Researcher: The target is acyl-CoA thioesterase from Selenomonadaceae: MEETLKRVEMLLLSFYQDNPFVQYLGIKVESVEFGKVQLSMQIHHECTNVYKIAHGGALMSVADTAMGAACLSVNKKVVTLDFNINLMKAVPEDQLIYAVGRILHNGARTIVAECDIVDAANKIYGKARGTFFVNEKFAE

The starting nanobody, numbered sequentially along its chain, is: DVQLVESGGGLVQPGGSLRLSCAASESLIRLGSMAWYRQGPGEQRELVAVITIRGKAYYADSVKGRFTISRDNAKNMVYLLMSNLRPEDTAVYYCNRAGKGPWGQGTQVTVSS

Structure prediction before any mutation:
């Protein structure tokens, strides 16, 4: 059980290390649990809008990635079918945020997941939900 | 379909070393992350190590510090250098793309005095 999760964590880390978009955004994997993955991202200048706060698209990207990572943590590769986010508070340039993705429904063909975007004190900056289509197992 | 051929296994005493090789029939860059797995008698196959296209390596806790995965993209070769071998490392070792099958014959490693 614990060794199986360690194996999935190794594969998940390697999967995102090879993803140029994840690397460009500066997304890091902080922790992996069964059905729950925490990512971090520091908002760099190129991810800001004209007001010097995080572009909504950058926050959408880390939330989608966190929910997709939660799917990988239950051994399922997915594509996004539906994604919704409410952006509640501005995230200034250079701030470190965490995207906490978790599974709500672990179906055979579809997964429902959510993501909280928070800071180190768990102050909420955004909340996302998505539906994902299961393509195949992540690891055999 | 890609073919992956493992070699370099054998009988070794505890504390010894072996270097496993994996020859791929096509470009390792196209295949992506490569991995070594092992399966002991009556056990499920377990992931031992992963190496990314750019050479970043990840290891199972049981082998960390003792095993080194590497790749030579020009030669389409993946390697596993195993040091300080223990009886519990006895297994058939398989090379593949990270997280994927199908599996080849593997190469047997036996650690016994």

Modeller: All structures and binding effects here are computed predictions rather than laboratory measurements.

Researcher: Does Y58R with G101I leave the binder's affinity intact?

Modeller: No, predicted affinity drops. Binder Y58 in CDR2 rests against target L13 and S14, while G101 in CDR3 hydrogen-bonds through its backbone to target E140. The variant has no reliable placement, and neither edit can be blamed alone.

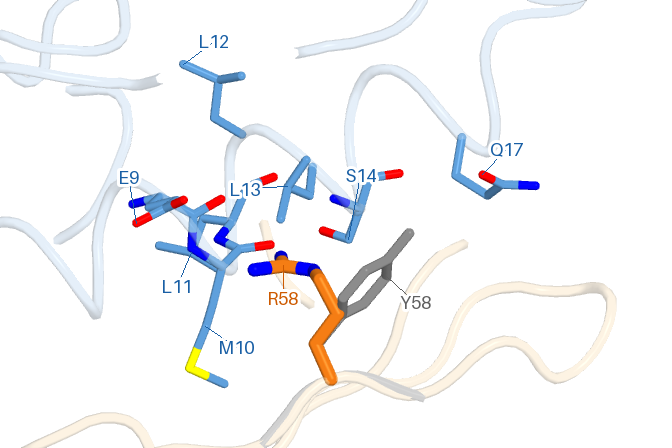
Y58R is overlaid on the earlier pose near target L13 and S14, with the old side chain gray, the new one orange and target residues blue. Throughout, dashed lines are the polar contacts of just the one model drawn; the text counts only contacts that most of the models share.

Researcher: Suppose G99I is introduced. What happens to binding?

Modeller: Predicted binding decreases. Binder G99 in CDR3 shares a main-chain hydrogen bond with target E140. With isoleucine the pose is uncertain, perhaps because a branched side chain hinders that close approach.

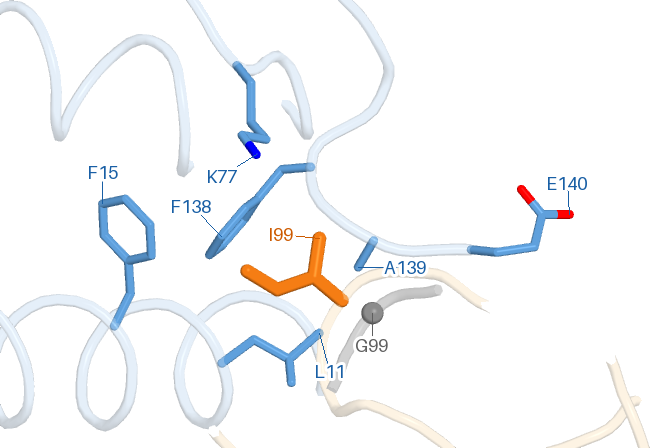
G99I is shown with target F138, A139 and E140.

Researcher: Does S33G with T52A weaken or strengthen binding?

Modeller: It strengthens predicted binding, and this variant becomes the current lead. Binder S33 in CDR1 gives up a hydrogen bond to target D18, and T52 in CDR2 gives up its packing against target S14, Q17 and D18. Their smaller replacements only graze this helix.

However, binder V50 now meets target M10 and S14, and binder R54 gains a backbone hydrogen bond to target D18. Less bulk may let CDR2 settle closer, though this variant cannot separate the edits.

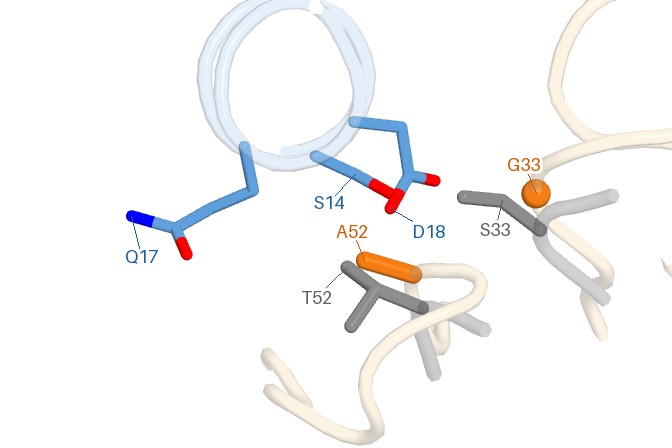
S33G and T52A are shown with target S14, Q17 and D18.

Researcher: Does A52T with Y58F improve on the current lead?

Modeller: No, it is a large predicted regression, with no dependable pose. Threonine restores bulk where binder A52 skims the helix. Phenylalanine removes the hydroxyl from binder Y58, which lies against target M10, L13, S14 and Q17. Either change could be responsible.

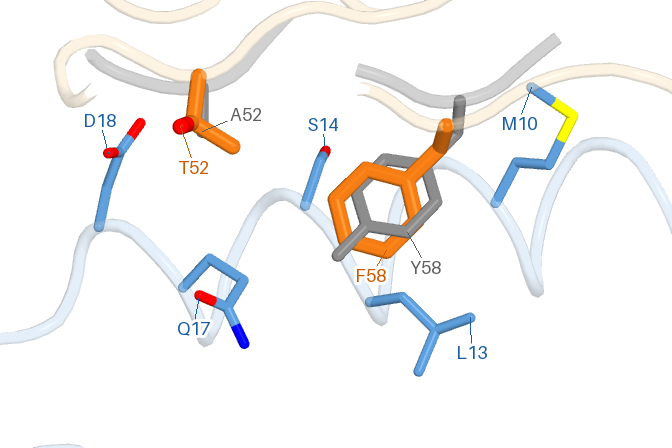
A52T and Y58F are shown with target M10, L13, S14, Q17 and D18.

Researcher: Is affinity preserved with G32S and V50I?

Modeller: No, modelled affinity drops sharply, and the new contacts are unresolved. Binder G32 in CDR1 has no lasting target contact, while V50 sits against target M10 and S14. Isoleucine might crowd that spot, or serine might alter the shape of CDR1.

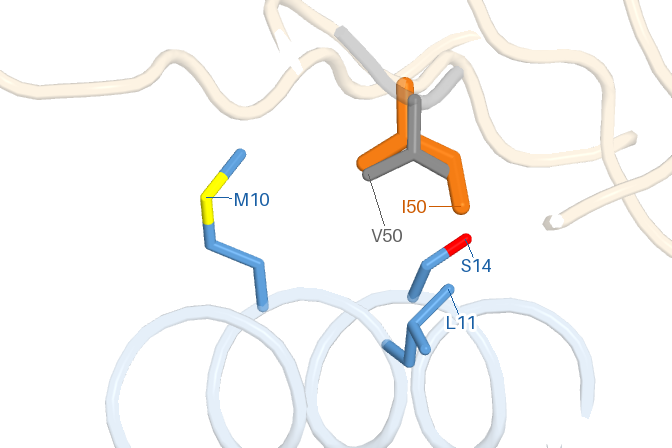
V50I is shown with target M10, L11 and S14.

Researcher: What happens to binding if I53D is introduced?

Modeller: It is predicted to decrease greatly. Binder I53 in CDR2 leans on target D18 and makes a backbone hydrogen bond to it. No trustworthy pose emerges with aspartate, which plausibly loses packing and repels the target's carboxylate.

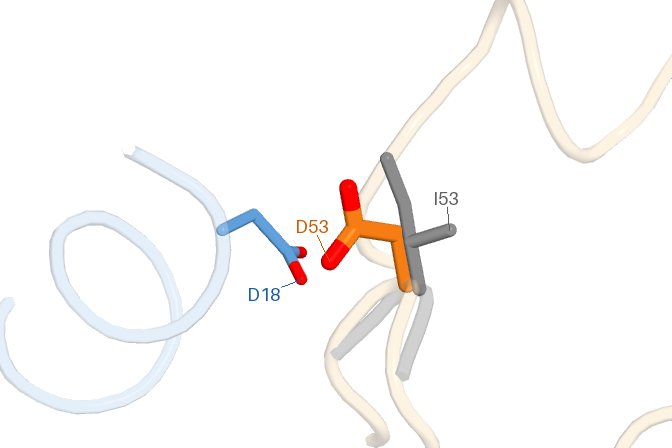
I53D is overlaid on the earlier pose beside target D18.

Researcher: Do G33L and G99L together weaken or strengthen binding?

Modeller: They greatly weaken predicted binding. Binder G33 brushes target S14 and D18, and binder G99 bonds to the backbone of target E140. Leucine may be too large at either site, but the variant cannot be placed well enough to tell.

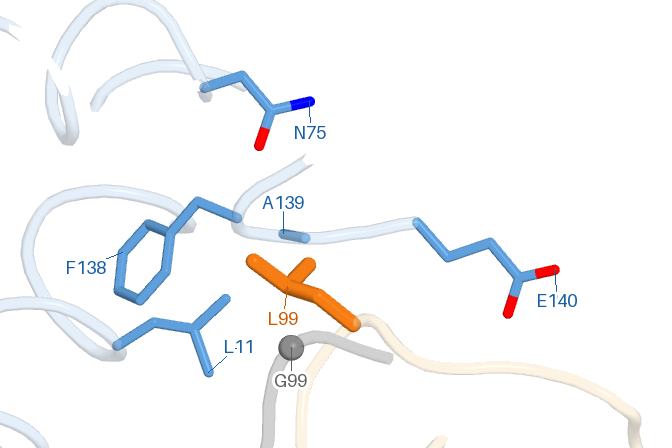
G99L is overlaid on the earlier pose near target F138, A139 and E140.

Researcher: Is the Y58M variant an improvement?

Modeller: No, it is a large computed regression. The binder's tyrosine spans target M10, L13, S14 and Q17, whereas methionine leaves the pose in doubt. A flexible chain probably cannot replace a broad, rigid ring along this helix.

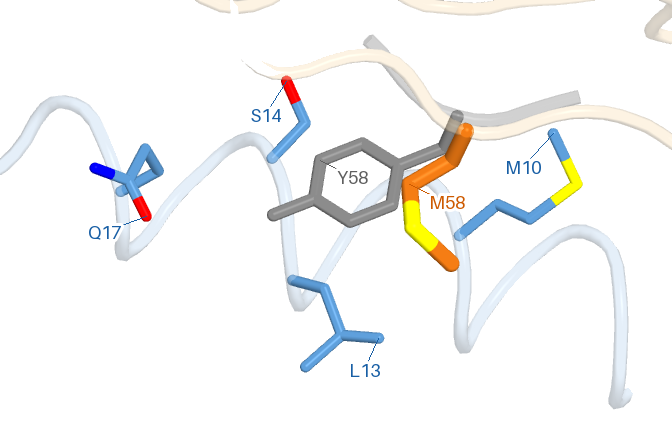
Y58M is shown with target M10, L13, S14 and Q17.

Researcher: Does I53F leave affinity intact?

Modeller: No, predicted affinity falls steeply. Binder I53's contacts with target D18 give way to an uncertain arrangement. Since phenylalanine is also hydrophobic, isoleucine's size and shape seem to matter.

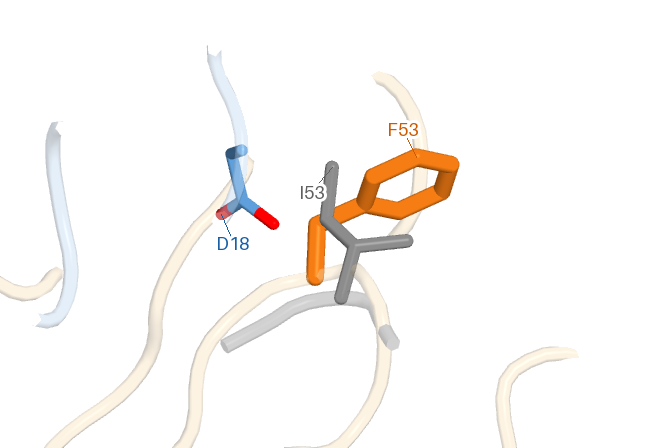
I53F is shown beside target D18.

Researcher: Suppose R54L goes in. How does binding respond?

Modeller: Modelled binding decreases. Binder R54 in CDR2 makes a backbone hydrogen bond to target D18, while leucine keeps only a glancing contact. Because that bond involves the backbone, the side chain may act indirectly, through how the loop sits.

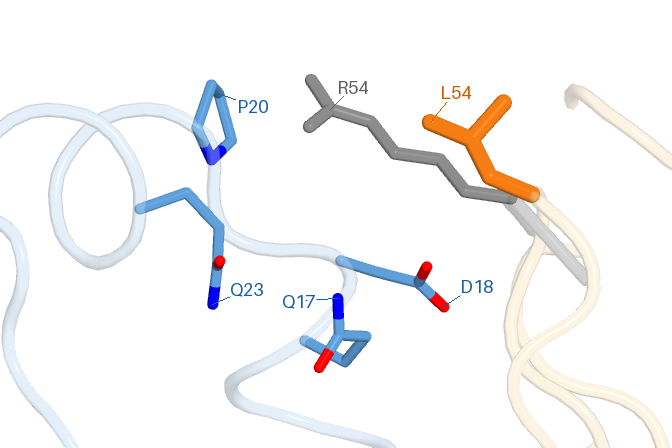
R54L is shown with target Q17, D18, P20 and Q23.

Researcher: Does G33F weaken or strengthen binding?

Modeller: It weakens predicted binding severely. Binder G33 lies just within reach of target S14 and D18, and phenylalanine yields no credible pose. This single edit suggests there is little room for bulk here.

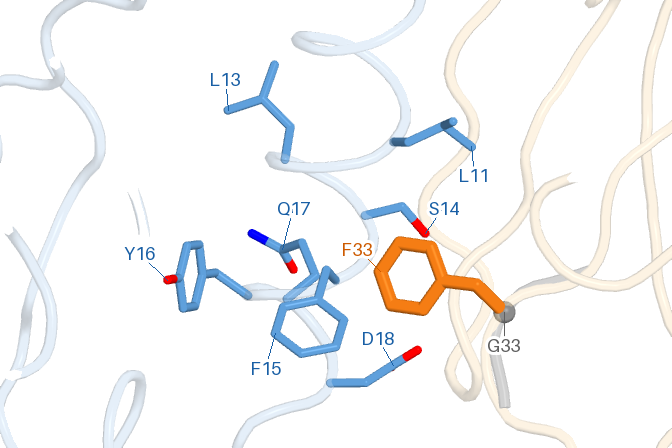
G33F is overlaid on the earlier pose near target S14, F15 and D18.

Researcher: Does G32Y with Y58F represent an improvement?

Modeller: No, a predicted regression. Binder position 32 has no persistent target contact before or after. Binder F58 keeps target L13, S14 and Q17 but loses M10. Binder V50 also loses target M10, and binder W103 loses a hydrogen bond to target E140. Both variants containing Y58F fare worse, hinting that the hydroxyl helps, but neither isolates it.

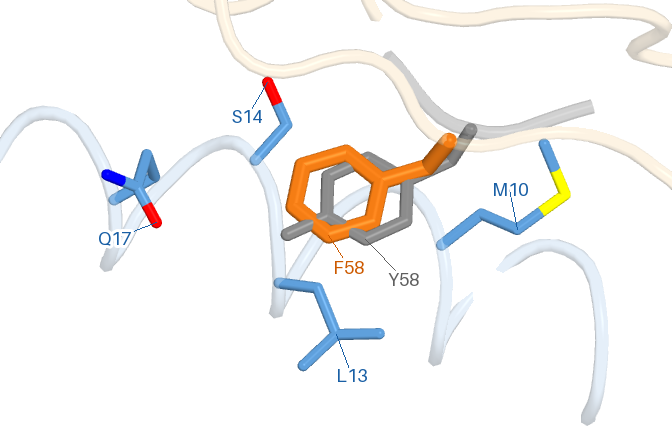
Y58F is shown with target M10, L13, S14 and Q17.

Researcher: Does affinity hold with A52E?

Modeller: No, computed affinity drops sharply. Binder A52 lightly contacts target S14, Q17 and D18, and the glutamate variant has no settled placement. A longer, negative side chain could both crowd the helix and repel target D18.

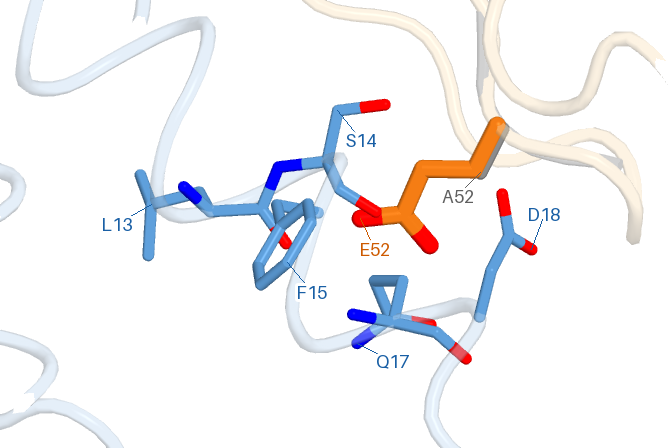
A52E is overlaid on the earlier pose near target S14, Q17 and D18.

Researcher: What happens to binding with G33S?

Modeller: Predicted binding increases, making this the current lead, with T52A retained. Where glycine offers only faint contact, binder S33 hydrogen-bonds to target S14 and D18 and adds a backbone bond to D18. Binder A52 gains a backbone hydrogen bond to target S14, although binder R54 loses its bond to target D18. Serine appears small enough to fit while supplying a useful hydroxyl.

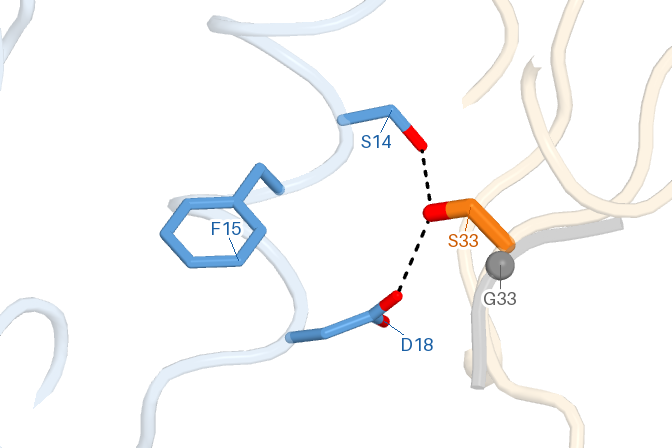
G33S is shown with target S14, F15 and D18.

Researcher: Does I29S weaken or strengthen binding?

Modeller: Neither; predicted binding is about steady, and the edit is not kept. Neither isoleucine nor serine at this CDR1 position consistently touches the target, which probably explains the tolerance.

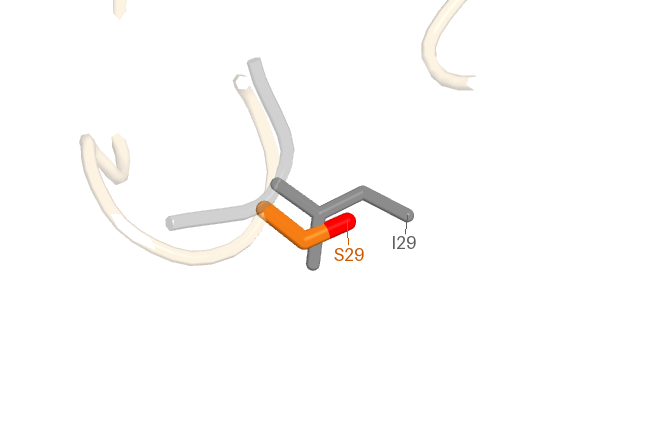
I29S is shown with no target residue near enough to draw.

Researcher: Is S33Y with G101D an improvement?

Modeller: No, it is a large predicted regression, without a reliable pose. In the current lead, binder S33 bonds to target S14 and D18, and binder G101 to target E140. Tyrosine may crowd the helix and aspartate may repel target E140, but their effects cannot be separated.

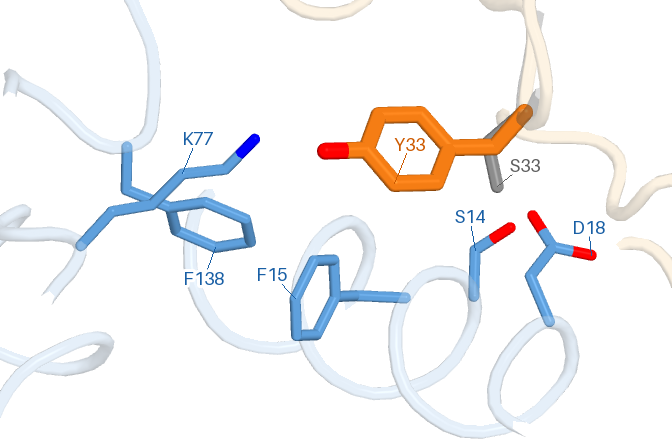
S33Y is overlaid on the earlier pose near target S14, F15 and D18.

Researcher: Which design comes out best overall?

Modeller: The one carrying only T52A, since position 33 returns to serine. It is predicted to bind far better than the start, with moderate confidence in its interface: DVQLVESGGGLVQPGGSLRLSCAASESLIRLGSMAWYRQGPGEQRELVAVIAIRGKAYYADSVKGRFTISRDNAKNMVYLLMSNLRPEDTAVYYCNRAGKGPWGQGTQVTVSS

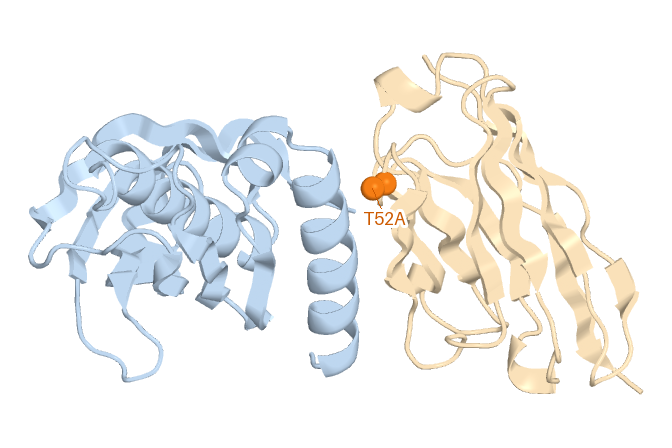
The final complex shows the target in pale blue and the binder in pale orange, with the T52A side chain as orange spheres.

Researcher: What does this target want from a binder?

Modeller: The predictions favor a close fit along the target helix from K6 to D18. On the binder, that means a small alanine at 52, a hydrogen-bonding serine at 33, isoleucine at 53 against target D18, and tyrosine at 58 across target M10, L13, S14 and Q17. Arginine is preferred to leucine at binder position 54.

Binder L47 and V50 add hydrophobic contact with target M10 and L11. Salt bridges join binder D61 to target K6 and binder K100 to target E136, though no variant tests them and K100 also sits near the target's like-charged K77. Binder G99 and G101 hold target E140 through backbone bonds, so glycine looks the safer choice at both, although only 99 is edited alone.

The predictions disfavor bulk at binder positions 33, 52 and 99, acidic side chains beside target D18, phenylalanine at binder 53, and trading the binder's Y58 ring for a flexible chain.